Our target is a DNA ligase from a Dependentiae bacterium: MNQKKSVIEPIFVVHKHNARTLHYDLRLEEAGVLKSWAIPKGPSTDPQDKRLAIQTPDHPFSYATFEGILKEGYGAGSVLLWDTGTFENLHSPQSLTSCIEKGRIAVLFHGQKMQGEYILIRTKLHHQNSWLFFKVNDEKAKIFYSITSAEPYSVISGKTTEELEKV

Our starting binder is this nanobody: QVQLQESGGGLVQAGGSLRLSCAASGNISSFKVMGWYRQAPGKEREFVAGIGSGSTTYADSVKGRFTISRDNAKNTVYLQMNSLKPEDTAVYYCAAIGKSPAQFYWGQGTQVTVSS

Co-folded model of the target and the binder:
Amino acid sequence: MNQKKSVIEPIFVVHKHNARTLHYDLRLEEAGVLKSWAIPKGPSTDPQDKRLAIQTPDHPFSYATFEGILKEGYGAGSVLLWDTGTFENLHSPQSLTSCIEKGRIAVLFHGQKMQGEYILIRTKLHHQNSWLFFKVNDEKAKIFYSITSAEPYSVISGKTTEELEKV
Amino acid sequence: QVQLQESGGGLVQAGGSLRLSCAASGNISSFKVMGWYRQAPGKEREFVAGIGSGSTTYADSVKGRFTISRDNAKNTVYLQMNSLKPEDTAVYYCAAIGKSPAQFYWGQGTQVTVSS
């Protein structure tokens, strides 16, 4: 049996969602769906920034390719595909599902924007679905930098939120 | 290099049907998510449909009329377009999230023209 196998790495996407309020949705592939968190302030490359992340219902995996305008319902507004890439579960062989159940996730992102190690840890400080999302202090950490301000564009269209909305 | 090639576009009367195909070539046997976008003259490129891991997502404007499907053995995604309307006239683009690192790949597009 081969010692080396090609493994299809799971993907992630980050949607920038300008709805009632602007937020970022982090979505991680697991078991054929997108495990999802809403992050009101968006991701940060600064390890001191512990960003609130609210776990939201799973999304269909096919939603990973979506960018556009949602015209009706809760969450109506623009959805910009802000980042995509693969990720590694650093607690492997423990499944991502098990990590979510235990409330501690460590991932290595290989995105076009998000790169390096990040942590999600469940917390009771805010409300039931609350997590903290933050950068690990590795070679990809960057202080005095706002990745959401510096990299506002879609990775598929190159548009900003404002440009997407000007139809 | 990964390449996506659309086919099946053409001219059709309103109410008619077309089936688009997108064949993926190169070393992309691990495409996880594929989909379709379209761009009408003078408009922005817009999402039409996506497929991955047994799930599908459709734009509201095409739900019930379009069906996305996939043949993994052929590395091909299809878009069955029924009950076509003049407003469906556009260049249709195949899209995919490719291998590691994942990134978006675009096809060159195929023209669909729906006459009234």

The site centres on a helical stretch of the target, F61 to T65, with target I11, E29 and I156 around it. The nanobody's CDR2 hydrogen-bonds to target S62, and its K32 forms a salt bridge with target E29. CDR3 and the framework cover target T65 and I156.

All structures and binding effects here are computed, not measured. Numbering runs sequentially along each chain, with no antibody scheme. We compare each candidate with the parent, the best design so far, and residues belong to the binder unless I assign them to the target.

We begin with S30D/I97L, where predicted binding is weaker than the parent's. In CDR1, S30 rests against target I8, a contact the charged aspartate gives up. In CDR3, leucine keeps target I11 but loses isoleucine's contacts with target A64 and T65. Either mutation could be responsible, and we keep the starting design.

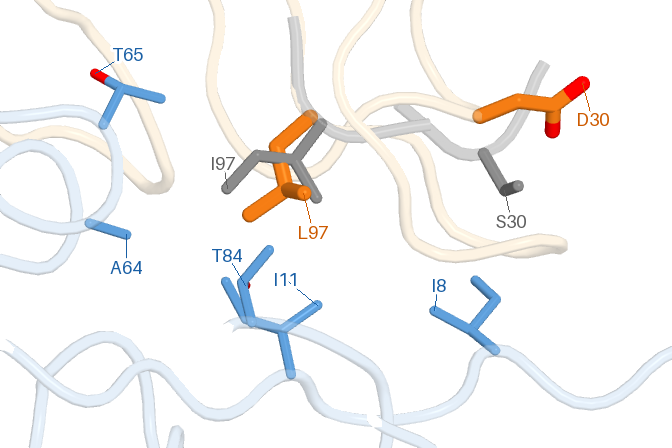
S30D/I97L near target I8, I11, A64 and T65, with old side chains gray, new ones orange and target residues blue. Only one of the repeated predictions is pictured each time, with dashes for its possible hydrogen bonds; some don't hold up in repeat predictions, and the text doesn't count them.

Next, S55D/T57I: the predicted advantage goes to the candidate. In CDR2, D55 retains serine's hydrogen bonds to target F61 and S62 and lies closer against both. I57 trades threonine's hydrogen bonds to target S62 for packing that extends to target Y63. Aspartate often suits the start of a helix, so both its charge and the added packing may help. This becomes the parent.

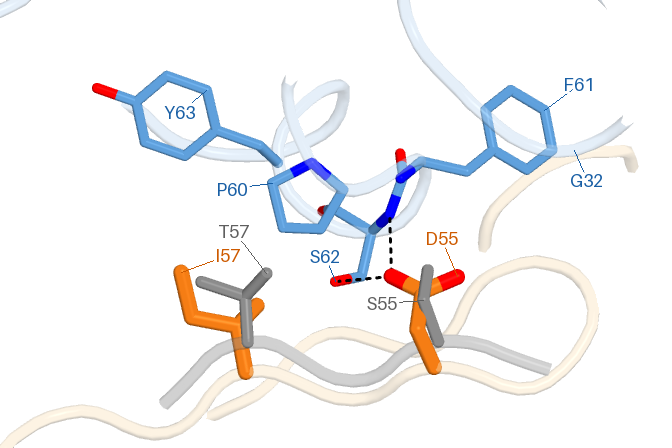
S55D/T57I beside target P60, F61, S62 and Y63.

With M34A/G54R, modelled binding improves over the parent. Position 34 in CDR1 only grazes target T65, before and after. In CDR2, G54 has no lasting contact, whereas arginine reaches the backbone of target A31 with a hydrogen bond. Over in CDR3, S100 gains one to target S6. These bonds plausibly help, though we cannot separate out M34A. We carry both mutations forward.

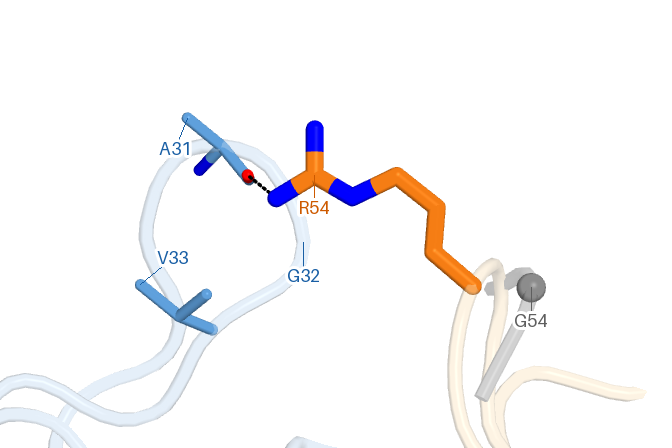
G54R beside target A31, G32 and V33.

With A102M/F104Y, the binder is expected to hold the target far less firmly. In the parent's CDR3, A102 sits at the interface's edge and F104 lies against target T65 and I156. Extra bulk or a buried hydroxyl might disturb that fit, but the candidate cannot be placed reliably, so we have no new contacts to check.

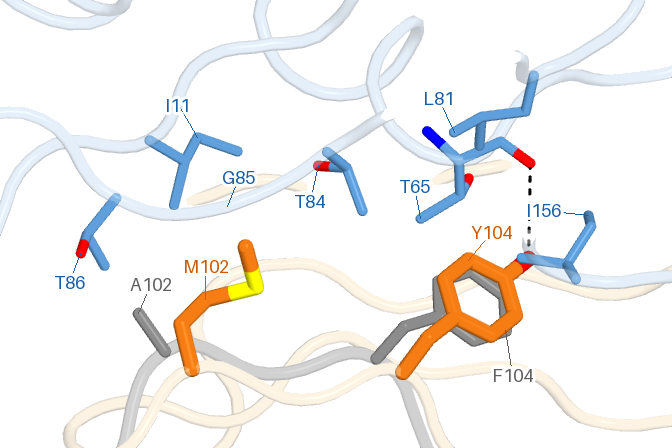
A102M/F104Y among target I11, T65, T86 and I156.

G50Q/S100H is predicted to be much weaker than the parent. G50, in CDR2, just brushes target S62, and S100 supplies the hydrogen bond to target S6. Both replacements are larger and may not fit, although the modelled complex is too uncertain to show it.

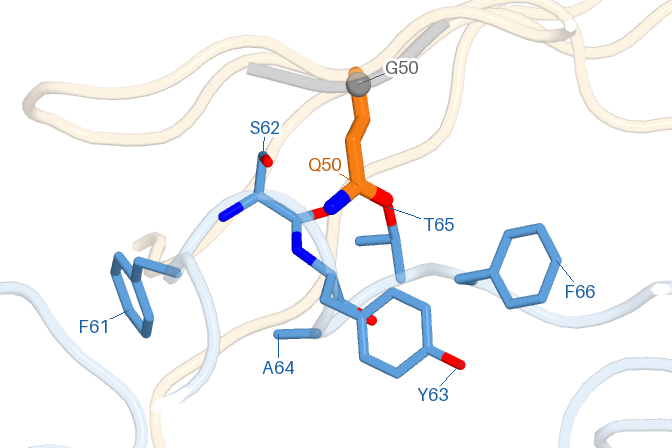
G50Q laid onto the parent's pose, beside target F61 through F66.

For I51Y/F104S, the computed advantage lies heavily with the parent. I51 in CDR2 hardly meets target S62, while F104 covers target T65 and I156 with a ring that serine cannot replace. Losing that nonpolar surface is a reasonable suspect, but no dependable binding arrangement emerges.

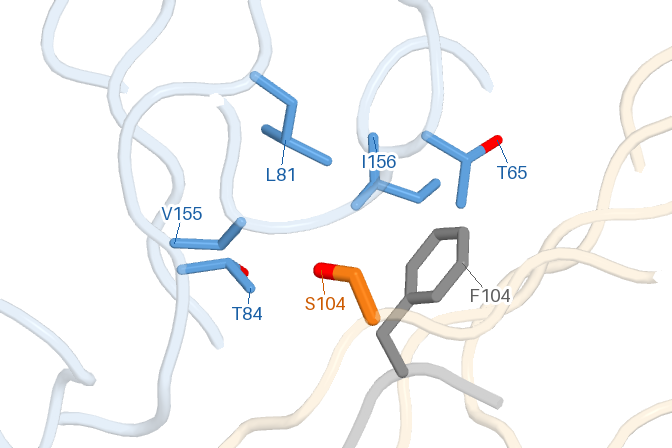
F104S among target T65, L81, T84 and I156.

With G52D/D55G, predicted binding deteriorates sharply. This removes the aspartate from the position that hydrogen-bonds to target F61 and S62, and puts one where glycine only skims them. The candidate's placement is unresolved, but simply having a negative charge somewhere in CDR2 appears insufficient.

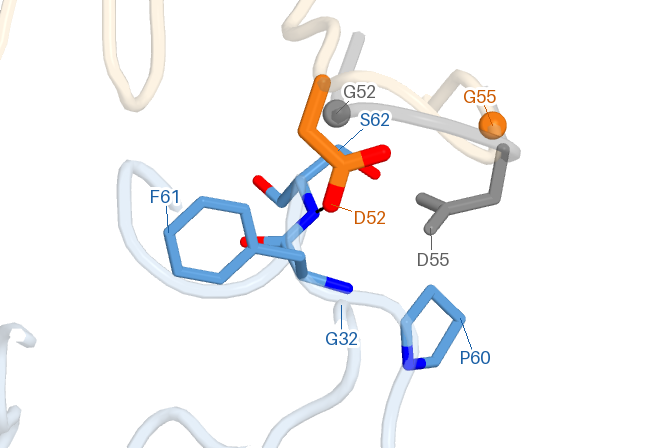
G52D/D55G near target G32, P60, F61 and S62.

Carrying I51T/A102Q, the modelled binder grips much less firmly. Position 51 stays marginal against target S62. A102 lightly touches target E9, I11 and T86, and glutamine keeps only the last. Elsewhere, S100 loses its bond to target S6 and D55 gains contact with target F61. These small shifts do not explain so large a drop.

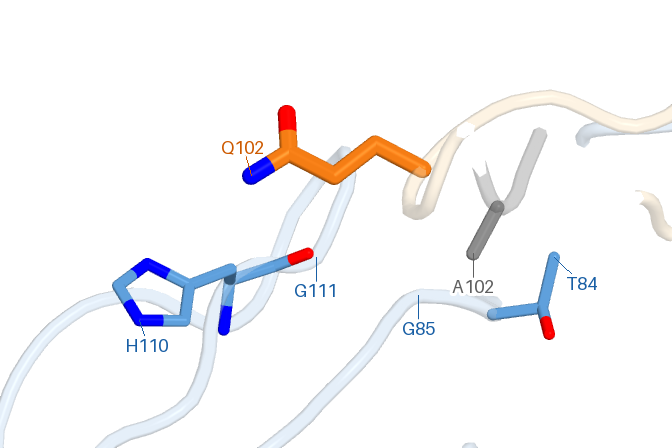
A102Q near target T84, G85, H110 and G111, with the parent laid onto the candidate's pose.

Now K32N/S53H, which comes out weaker than the parent in the prediction. N32 keeps lysine's hydrogen bond to the backbone of target E9, but the salt bridge to target E29 becomes a neutral hydrogen bond. H53, replacing a scarcely engaged serine, also bonds to that glutamate and leans on target F61. The added contacts may not make up for the lost charge pair.

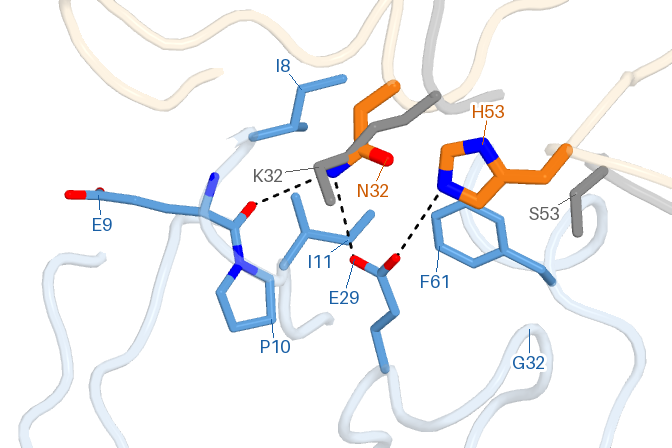
K32N/S53H around target I8, E9, E29 and F61.

Set R54G/I57T against the parent, and the parent has a large predicted advantage. Both positions return to their starting residues. Glycine drops the bond to target A31, while threonine recovers hydrogen bonds to target S62 but leaves target Y63. The bond from S100 to target S6 also goes. This suggests R54, I57 or both are worth more than threonine's polar contacts.

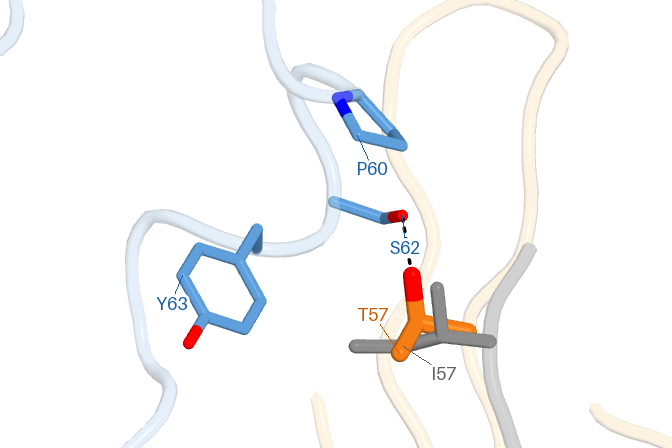
I57T beside target P60, S62 and Y63.

With G52E/T56N, computed binding falls far below the parent's. Both original residues make only glancing contact with target S62, and the candidate has no trustworthy placement. This is the second acidic residue at 52 to accompany a large loss, hinting that charge or bulk is unwelcome there, though neither comes alone.

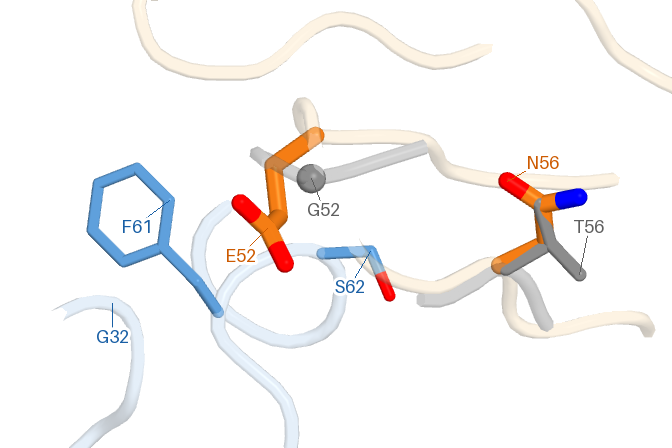
G52E/T56N near target G32, F61 and S62.

With G52S/I97L, the binder is predicted to hold on more firmly. Serine settles against target F61 and S62, which glycine only skims. Leucine keeps target I11 and loses target T65, while V33, Y37 and F47 gain packing on target I11, T65 and I156, respectively. Because I97L also appeared in a losing pair, the small, neutral serine filling a gap is the likelier cause, though unproven. Both mutations enter the new parent.

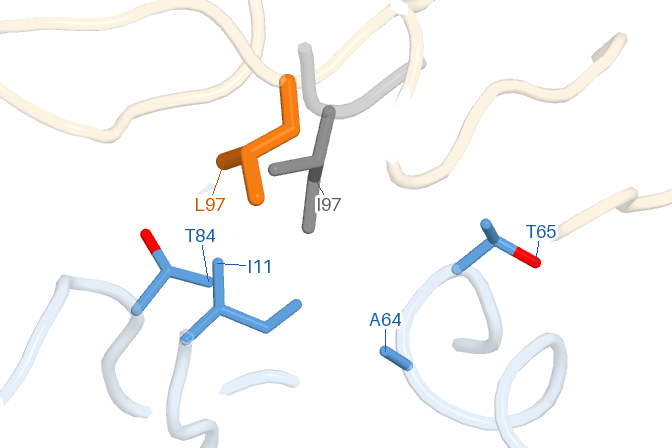
I97L among target I11, A64, T65 and T84.

K32R/L97Y gives far weaker predicted binding than this parent. Arginine preserves the salt bridge to target E29 but shifts its packing from target F61 to target I8. Tyrosine keeps target I11 and adds a bond to the backbone of target G85. Meanwhile V33, Y37 and D55 each lose a contact, so the larger side chains may be displacing their neighbours.

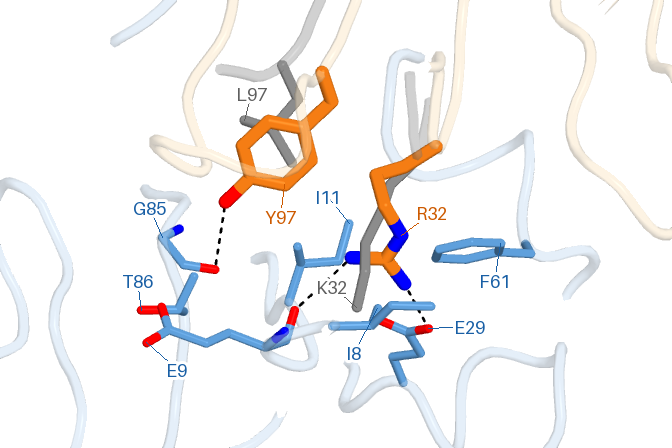
K32R/L97Y among target I8, I11, E29, F61 and G85.

For S52G/D55S, the prediction favors the parent by a wide margin. S55 still makes the hydrogen bonds to target F61 and S62, but lacks aspartate's packing on target P60 and F61. G52 likewise loses serine's close fit to the helix. Hydrogen bonds alone seem not to account for what this loop contributes.

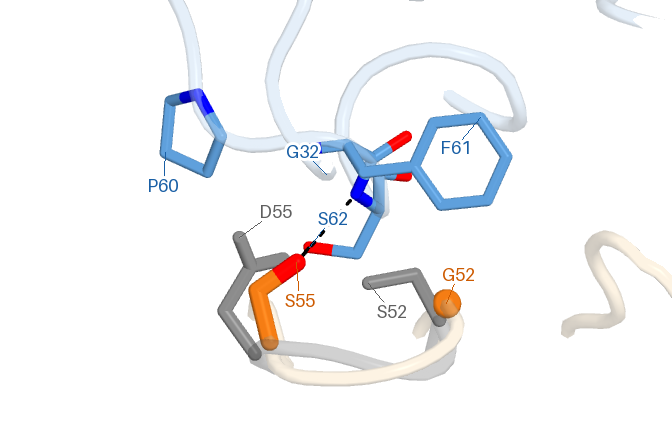
S52G/D55S beside target P60, F61 and S62.

With G50I/A102M, expected binding deteriorates greatly. I50 reaches target S62 and F66, where glycine contributed little. M102 meets target I11 and T86, but gives up alanine's backbone hydrogen bond to target T84 and its contact with target G85. Framework Y37 and F47 lose packing on target I156 and T65, so the added bulk may unseat the wider interface.

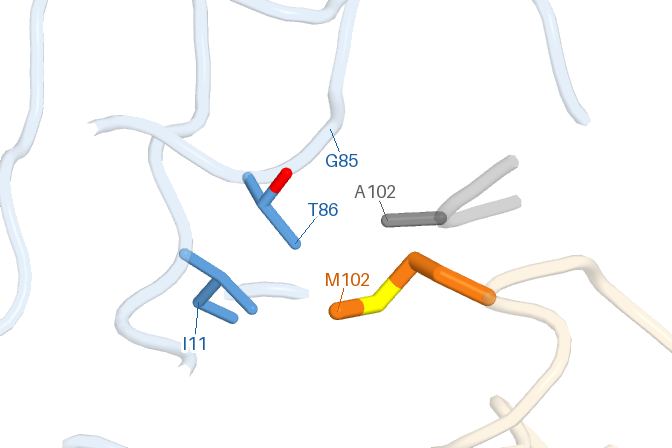
A102M beside target I11, G85 and T86.

With G50H/I57V, the binder's modelled hold is far looser. Histidine hydrogen-bonds to and presses against target T65, which glycine only brushes. The shorter valine touches target P60 and S62 but no longer target Y63. Y37 and F47 lose the same contacts as with G50I, again suggesting crowding at 50.

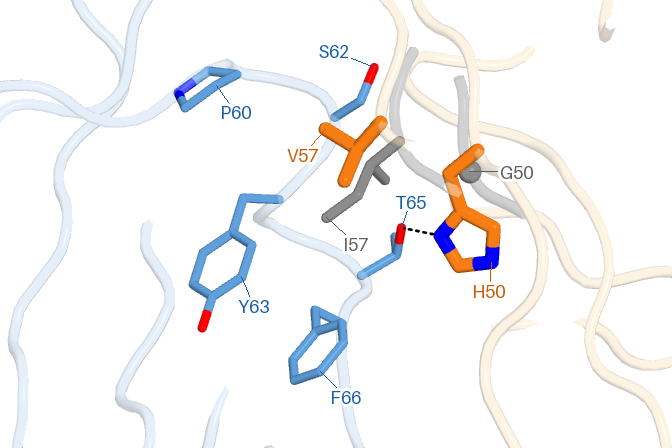
G50H/I57V near target P60, S62, Y63, T65 and F66.

So the best design carries M34A/G52S/G54R/S55D/T57I/I97L. It is predicted to bind far better than the start, with a confidently modelled interface.

Here is its sequence: QVQLQESGGGLVQAGGSLRLSCAASGNISSFKVAGWYRQAPGKEREFVAGISSRDTIYADSVKGRFTISRDNAKNTVYLQMNSLKPEDTAVYYCAALGKSPAQFYWGQGTQVTVSS

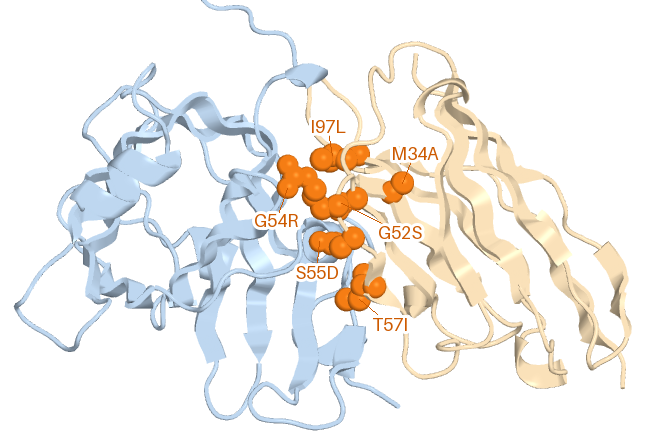
The whole final complex, with the target pale blue, the binder pale orange and side chains that differ from the start as orange spheres.

What does this target want? The predictions favor a CDR2 fitted closely around target P60 to Y63: a small, neutral serine at 52, an aspartate at 55 that both packs and hydrogen-bonds, and a nonpolar isoleucine at 57. Beside them, the long R54 reaches the backbone of target A31, and K32 pairs with target E29. V33 and an aliphatic residue at 97 cover target I11, the aromatic Y37, F47, F104 and W106 gather around target T65 and I156, and E44 pairs with target K159.

Because the mutations come in pairs, advice on single positions remains an inference. Still, the predictions favor keeping G50 and A102 small and leaving I51 and F104 alone. They argue against acids at 52, against replacing K32, and against bulk that gains a local contact at the expense of the surrounding fit.